Student: The target is a MarR family protein from Micrococcales, possibly just one domain of it, and the binder is a nanobody, numbered sequentially along its chain.

Target: MSNREEHLLSVLRVAAEAQSQLESALRPLDLTVDGWRVLMTIRAAPGASMAEVIEALVIPASSATRVVDGLVDLGAVFRTPAPEDRRRVTLRLSAEGVRRLRRAQDVIRAIEPRDLGSPLPD

Starting binder: EVQLVESGGGLVQTGGSLRLSCTASGSISRFINMGWYRQVPGTQYELVAGINSGGFTDYEDSVKGRFTISRDNAKNTLYLQMNSLKPEDTGMYYCAGIEMGSPEMSWGQGTQVTVSS

Computed backbone of the complex, before any changes:
């Protein structure tokens, strides 16, 4: 196994460990990792469209729709008409969404970098 | 396709109350998000109040404490109770909602609310 192959396997391990830690930290908040990523995207660009969310997160369109619908069901996101075309849908954070995002930031900030995946050996 | 029909608009004095109703031709429980939107001619649509399938609500700042959104799944009806009305609340009020997985919102025809001084 080459040093490049060992490095790439280590990167994949670290990413999987980070994903697992994020999932555990966000679960009590009823948030998935992708849900949190969508909330962050909407906060950064209020009135973002589905197309803009998909582009920003680089996720499949069907996955984005499912994640957004879940956030709407939680009360964190509302779908509103685009200013220029009421048939087009844009996304905004609700007051509940803002509260959930603040709580998410607190739990994520508490995760030590070492706990997001430690390469072996050090 | 679910059709939405608004009613309850009209002319009212400042400080008065109106209750808007929105009846669906199908089950409103299929909507993951419903809301009331208003438009003054020549302006963009403004969210007044929203409610999701979980019962969480959100309100535009200028209507908080004066307006209440609610839904009654058994009657297939979405409501907007509007109290302490102001001339600034004048506009065409629309019921709208989106079903799970749908790319588009469903809209009613609108009901006019006019608040006189």
């Amino acid at each position: 196994m080459s040093n490049r192959e060992e490095h790439l396997l280590s990167v994949l391990r670290v990413a999987a460990e980070a994903q697992s830690q994020l999932e555990s930290a966000l679960r009590p908040l009823d948030l998935t990792v992708d849900g949190w990523r969508v909330l962050m995207t909407i906060r950064a660009a209020p009135g973002a469209s589905m197309a803009e969310v998909i582009e920003a997160l680089v996720i499949p369109a069907s996955s984005a729709t499912r994640v957004v619908d879940g956030l709407v069901d939680l009360g964190a996101v509302f779908r509103t008409p685009a200013p220029e075309d009421r048939r087009r849908v844009t996304l905004r954070l609700s007051a509940e969404g803002v509260r959930r995002l603040r709580r998410a930031q607190d739990v994520i900030r508490a995760i030590e970098p070492r706990d997001l995946g430690s390469p072996l050996p050090d | 396709e679910v059709q939405l029909v608004e009613s309850g608009g009209g002319l009212v004095q400042t400080g008065g109350s109106l209750r808007l109703s929105c009846t669906a031709s199908g089950s409103i429980s299929r909507f993951i998000n419903m809301g009331w939107y208003r438009q003054v001619p020549g302006t963009q649509y403004e969210l007044v109040a929203g409610i999701n399938s979980g019962g969480f609500t959100d309100y535009e700042d200028s209507v908080k404490g004066r307006f209440t959104i609610s839904r009654d799944n058994a009657k297939n009806t979405l409501y907007l109770q509007m109290n302490s009305l102001k001339p600034e609340d004048t506009g065409m009020y629309y019921c709208a909602g989106i079903e799970m997985g749908s790319p588009e919102m469903s809209w009613g025809q609108g009901t006019q609310v006019t608040v006189s001084s």

Where does the nanobody sit?

Tutor: It covers the target's helix around Asp69 and Val72, the strand from Phe78 to Pro81, and nearby Arg86, Val89 and Arg92. All structures and binding outcomes here are computed, not measured.

Student: The binder's Met100, in CDR3, rests against target Asp69. Does p.Met100Ala make a better or a worse binder?

Tutor: A much better one, by prediction, and it becomes the working design. Alanine only grazes Asp69. Perhaps methionine crowds that charged spot, though the contacts alone don't explain the gain.

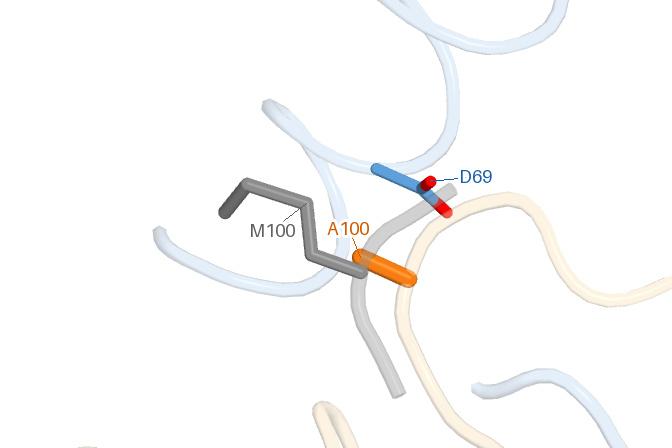
The p.Met100Ala site near Asp69, with the old side chain gray, the new one orange and target residues blue. The close-ups each come from a single predicted structure, whose polar contacts are dashed; some don't hold up in repeat predictions, and the text doesn't count them.

Student: Ile32 in CDR1 lies against target Asp69 and Val72, while Ile51 in CDR2 grazes Phe78. Tighter or looser binding after p.Ile32Trp with p.Ile51Trp?

Tutor: Much looser, as modelled. Both tryptophans make little contact, and the binder's Asn33 loses its hold on target Val72, Phe78 and Arg79. The added bulk may dislodge CDR1.

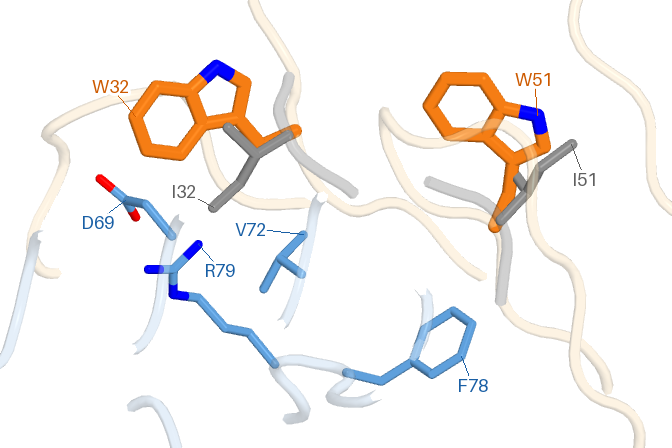
Mutations p.Ile32Trp and p.Ile51Trp with target Asp69, Val72, Phe78 and Arg79.

Student: Asp58 in CDR2 forms a salt bridge with target Arg92, and Ile98 in CDR3 touches Arg79 and Val89. How would p.Ile32Phe, p.Asp58Tyr and p.Ile98Asp together change engagement?

Tutor: Predicted engagement weakens greatly, leaving no reliable pose. Losing the charge pair could contribute, but the three effects can't be separated.

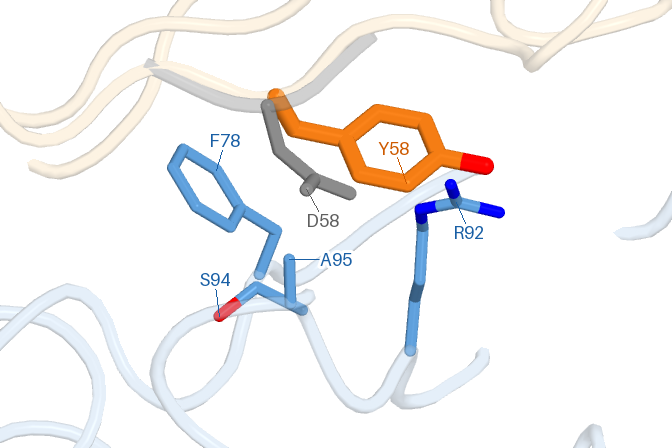
The p.Asp58Tyr variant overlaid on the earlier pose, with target Phe78, Arg92, Ser94 and Ala95.

Student: Binder Asn33 hydrogen-bonds to the target's backbone at Arg79, and Asn52 does so at Val72 and Asp73; Gly50 skims Phe78. Does combining p.Asn33Tyr, p.Gly50Asp and p.Asn52Gly enhance binding?

Tutor: No, it sharply reduces predicted binding, and the binder's placement becomes uncertain. Removing both amides probably sacrifices those backbone bonds.

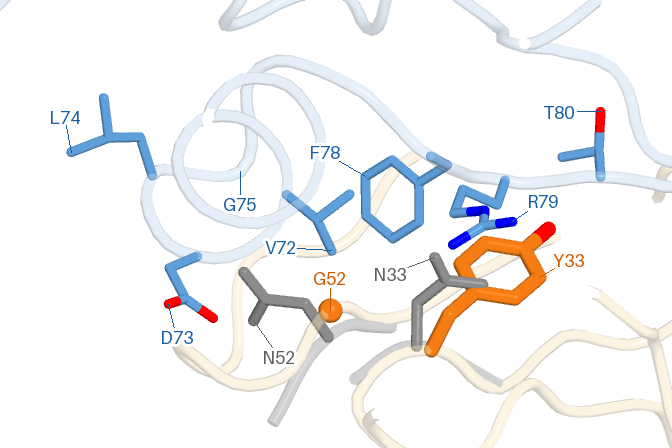
Mutations p.Asn33Tyr and p.Asn52Gly overlaid on the earlier pose, with target Val72 to Gly75 and Phe78 to Thr80.

Student: Take the binder's Ile32 and Asn33, both against target Val72, and Ile51 near Phe78. Is p.Ile32Val with p.Asn33Tyr and p.Ile51Met a gain, a loss or neutral?

Tutor: A large predicted loss. Val32 and Tyr33 only brush the target, and Met51 makes no lasting contact. Tyrosine seems unable to replace the amide's backbone bond.

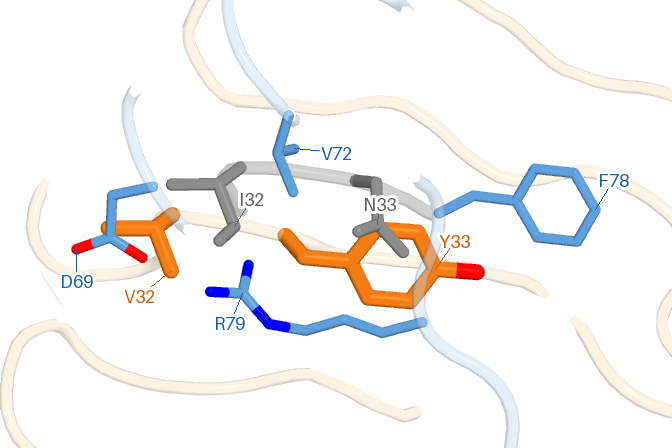
Mutations p.Ile32Val and p.Asn33Tyr with target Asp69, Val72, Phe78 and Arg79.

Student: Phe56 in CDR2 covers target Leu74 and Gly75. Better or worse with p.Phe56Asn?

Tutor: Far worse in the prediction. Asparagine hardly reaches either residue, suggesting that this patch prefers nonpolar cover.

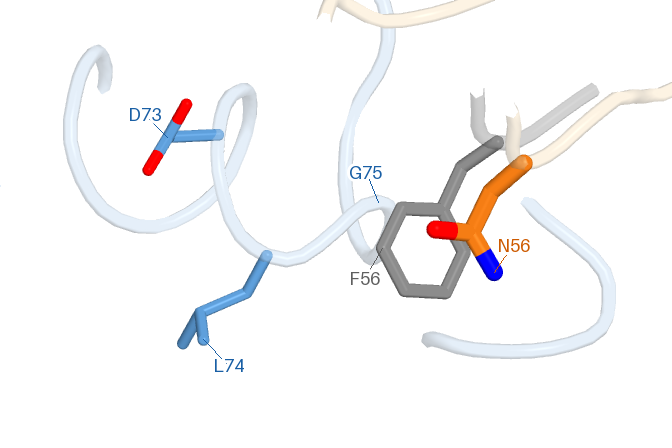
Mutation p.Phe56Asn with target Asp73, Leu74 and Gly75.

Student: Besides bonding to target Arg79, the binder's Asn33 touches Val72 and Phe78. Tighter or looser after p.Asn33Val alone?

Tutor: Predicted to be much looser, with no dependable pose. Valine is similar in size, but its side chain cannot hydrogen-bond, which likely matters here.

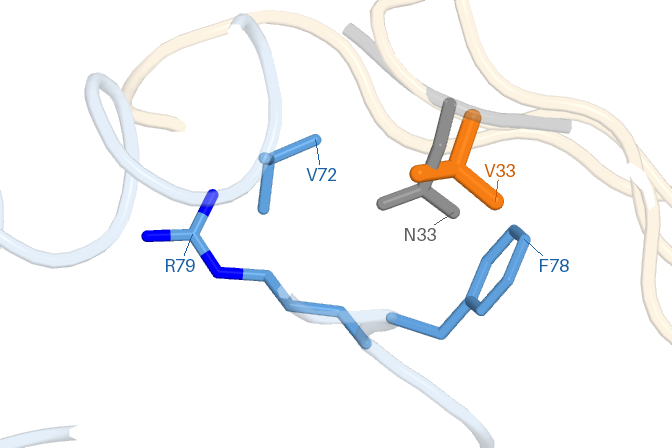
Mutation p.Asn33Val with target Val72, Phe78 and Arg79.

Student: Tyr59 in CDR2 lightly touches target Arg92. How would p.Tyr59Ile, with p.Asn33Ile beside target Phe78, change engagement?

Tutor: Modelled engagement weakens drastically, and no convincing pose emerges. Isoleucine at 33 shares valine's lack of a polar group, which may be enough to explain it.

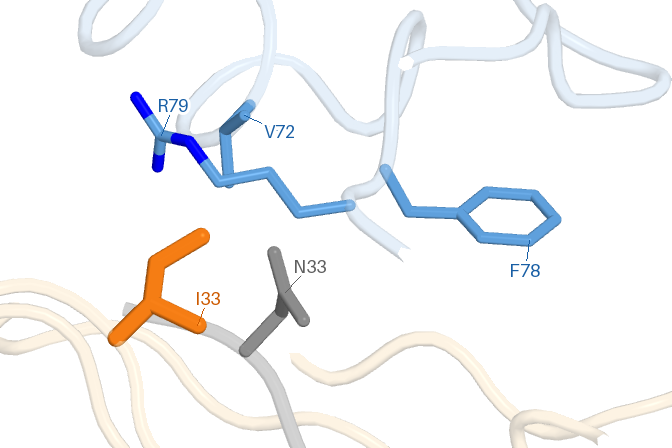
Mutation p.Asn33Ile with target Val72, Phe78 and Arg79.

Student: Binder Ile32 contacts target Asp69 and Val72, and Gly50 sits near Phe78. Does p.Ile32Tyr with p.Gly50Asp enhance binding?

Tutor: No, predicted binding falls steeply. Tyr32 hydrogen-bonds to target Asp69 and Asp50 pairs with Arg92, yet binder contacts with Val72, Thr80 and Pro83 disappear. The new bonds may come at the expense of overall fit.

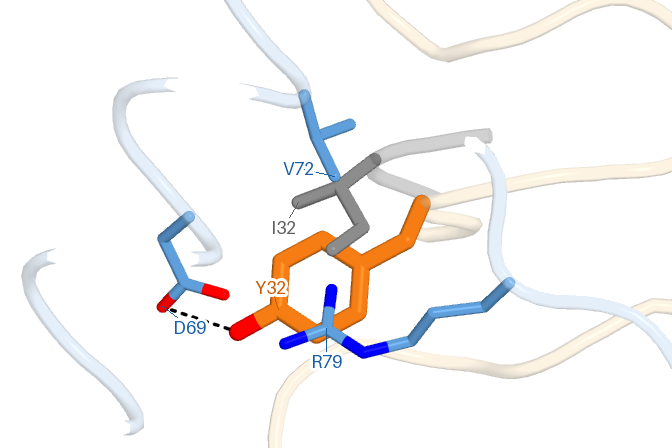
Mutation p.Ile32Tyr with target Asp69, Val72 and Arg79.

Student: What about p.Asn33Thr with p.Asp58Tyr, replacing the partners of target Arg79 and Arg92: gain, loss or neutral?

Tutor: A heavy computed loss, without a trustworthy pose. Threonine may be too short for the backbone bond, and tyrosine lacks the charge for the salt bridge.

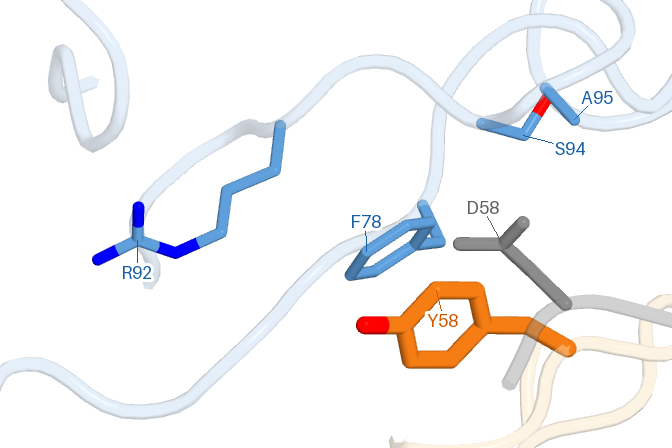
Mutation p.Asp58Tyr with target Phe78, Arg92, Ser94 and Ala95.

Student: In CDR3, Pro103 skims target Arg79 and Val89, and Met105 lies on Thr80 and Pro81. Better or worse with p.Pro103Asp and p.Met105Phe?

Tutor: Neither; the prediction stays comparable, so the working design is unchanged. Phe105 spreads across target Arg79, Thr80, Pro81 and Val89, while Asp103 touches little. The binder's Tyr37 loses Thr80, possibly offsetting the broader packing.

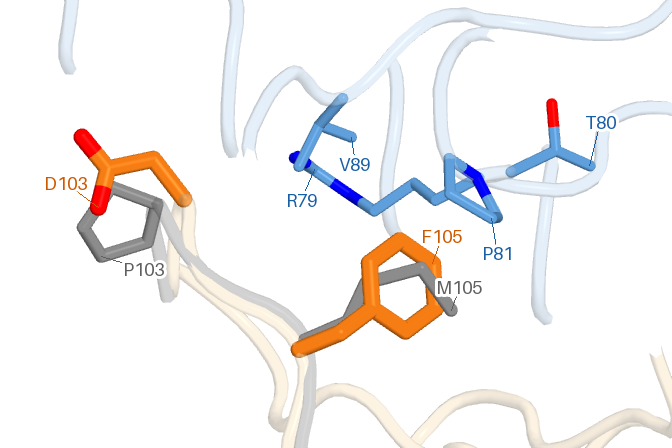
Mutations p.Met105Phe and p.Pro103Asp with target Arg79, Thr80, Pro81 and Val89.

Student: Binder Asn33 bonds to target Arg79, Phe56 covers Leu74 and Gly75, and Pro103 makes only glancing contact. Tighter or looser after p.Asn33Gln, p.Phe56Ile and p.Pro103Asn?

Tutor: Tighter, by prediction, and all three enter the working design. Gln33 keeps the backbone bond to target Arg79, Ile56 still covers Gly75, and Asn103 reaches the target's Met50 and hydrogen-bonds to Thr65. Keeping the amide while extending the interface plausibly helps, but no single mutation can claim the credit.

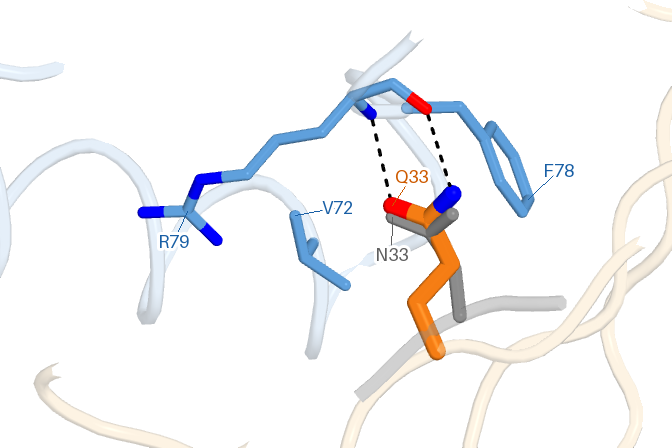
Mutation p.Asn33Gln with target Val72, Phe78 and Arg79.

Student: With binder Ile32 on target Asp69 and Val72, and Ile56 on Gly75, how would p.Ile32Gln and p.Ile56Val change engagement?

Tutor: Predicted engagement is about the same, and neither is kept. Gln32 hydrogen-bonds to target Asp69, Asp73 and Arg79, and Val56 stays on Gly75. However, binder Asn103 loses target Met50 and its Thr65 bond, so the changes may cancel.

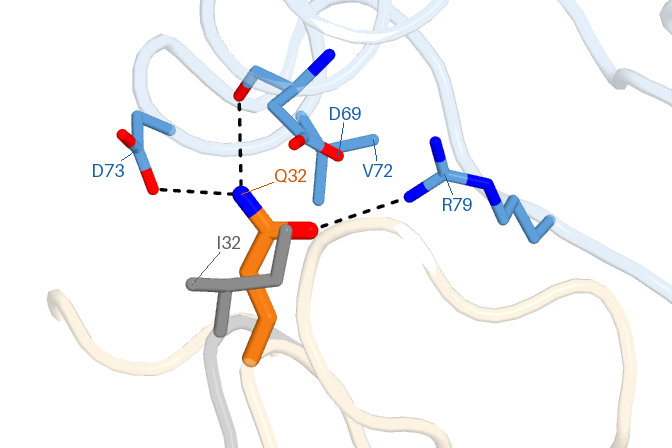
Mutation p.Ile32Gln with target Asp69, Val72, Asp73 and Arg79.

Student: Binder Gly50 is barely in contact with target Phe78, and Met105 now only brushes Arg79 to Pro81 and Val89. Does p.Gly50Ser with p.Met105Phe enhance binding?

Tutor: Yes, it enhances predicted binding, and both join the working design. Ser50 meets target Phe78, and Phe105 settles onto all four residues that methionine brushed. They probably fill small gaps, though Phe105 brought no net gain alongside Asp103 and is never tested alone.

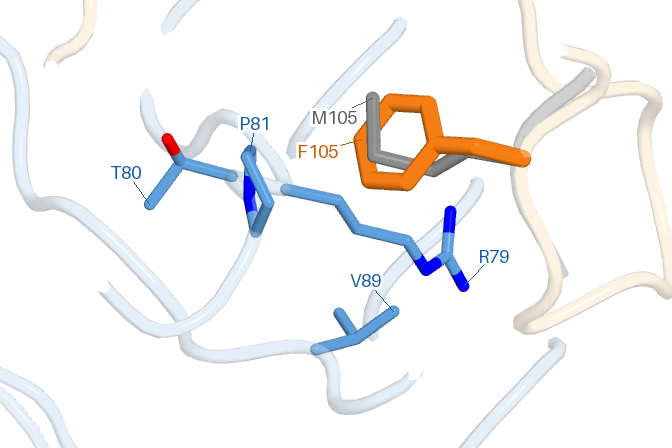
Mutation p.Met105Phe with target Arg79, Thr80, Pro81 and Val89.

Student: Binder Asn52 bonds to the backbone of target Val72 and Asp73, and Ile56 rests on Gly75. Gain, loss or neutral for p.Asn52Lys with p.Ile56Leu?

Tutor: A large loss, as computed. Lys52 touches Val72 but makes neither bond, and Leu56 leaves Gly75. The short amide probably suits this helix end better than a long, charged chain.

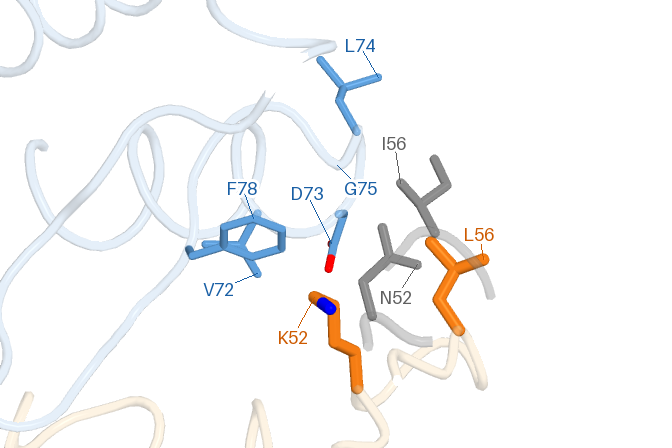
Mutations p.Asn52Lys and p.Ile56Leu with target Val72 to Gly75 and Phe78.

Student: Binder Gln33 holds target Phe78 and Arg79, Ile51 grazes Phe78, and Ile56 covers Gly75. Better or worse with p.Gln33Val, p.Ile51Met and p.Ile56Asn?

Tutor: Far worse, the prediction says. Val33 lacks the backbone bond, Met51 has no stable contact, and Asn56 shifts to target Phe78. Val33 and Asn56 each hurt alone earlier, so both probably contribute.

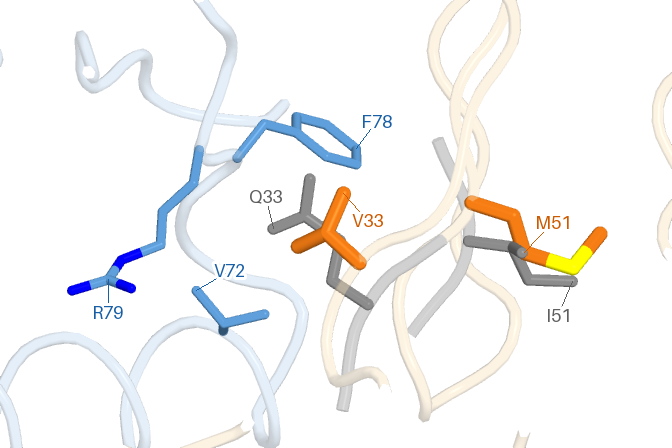
Mutations p.Gln33Val and p.Ile51Met with target Val72, Phe78 and Arg79.

Student: Binder Asp58 pairs with target Arg92, and Phe105 spans Arg79 to Pro81 and Val89. Tighter or looser after p.Asp58Ser and p.Phe105Trp?

Tutor: Much looser in the model. Trp105 keeps those contacts and adds target Arg87, but Ser58 retains only Phe78. The missing salt bridge is a likely cause, although tryptophan's bulk could also matter.

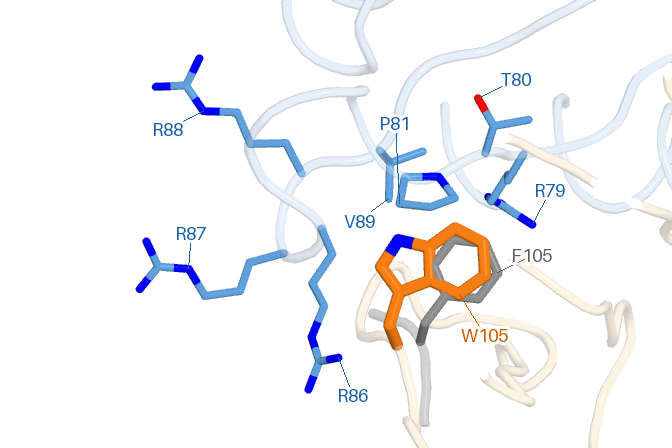
Mutation p.Phe105Trp with target Arg79 to Pro81 and Arg86 to Val89.

Student: Binder Gln33 bonds to target Arg79, and Ser102 in CDR3 skims Thr65 and Arg79. How would p.Gln33Trp with p.Ser102Leu change engagement?

Tutor: It is predicted to weaken greatly, and the binder shifts position. Trp33 loses the backbone bond and Leu102 finds no steady partner. The large ring probably doesn't fit where the amide did.

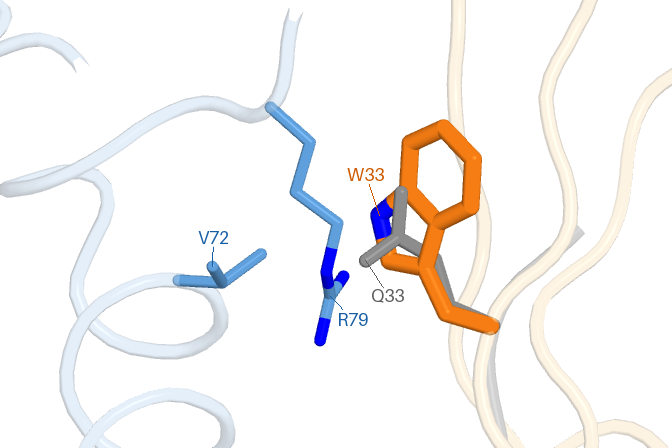
Mutation p.Gln33Trp with target Val72 and Arg79, the old binder overlaid on the new pose.

Student: Which candidate comes out best overall?

Tutor: The one carrying p.Asn33Gln, p.Gly50Ser, p.Phe56Ile, p.Met100Ala, p.Pro103Asn and p.Met105Phe. It is predicted to bind far better than the start, with a confidently modelled interface.

Final binder: EVQLVESGGGLVQTGGSLRLSCTASGSISRFIQMGWYRQVPGTQYELVASINSGGITDYEDSVKGRFTISRDNAKNTLYLQMNSLKPEDTGMYYCAGIEAGSNEFSWGQGTQVTVSS

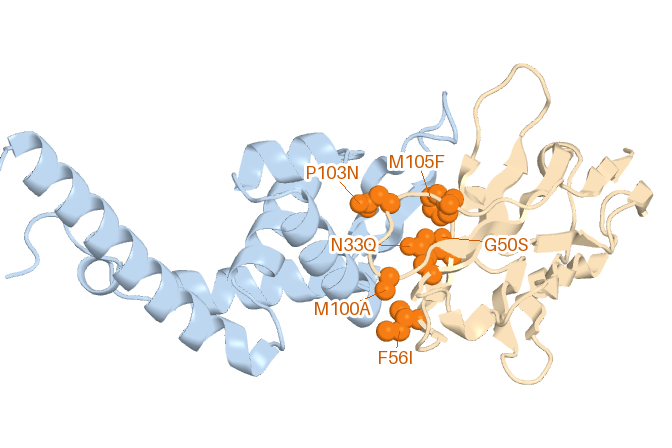
The final complex, target pale blue and binder pale orange, with side chains that differ from the start as orange spheres.

Student: So what does this target want from a binder?

Tutor: The predictions favor amides that bond to its backbone: glutamine or asparagine at binder position 33 for target Arg79, and asparagine at 52 for Val72 and Asp73. They also favor aspartate at 58 facing target Arg92, nonpolar cover from 56 over Gly75, and a small residue at 100 beside Asp69. The binder's Ser50, Asn103 and Phe105 look useful, though only tested in combinations, while framework Tyr37, Tyr45 and Trp107 support the interface around target Pro81 and Arg86.

They argue against nonpolar or aromatic residues at binder position 33, asparagine at 56 and, with less certainty, aromatics at 32 or replacing the side chains at 52 and 58. New contacts appear to help only when the existing anchors survive.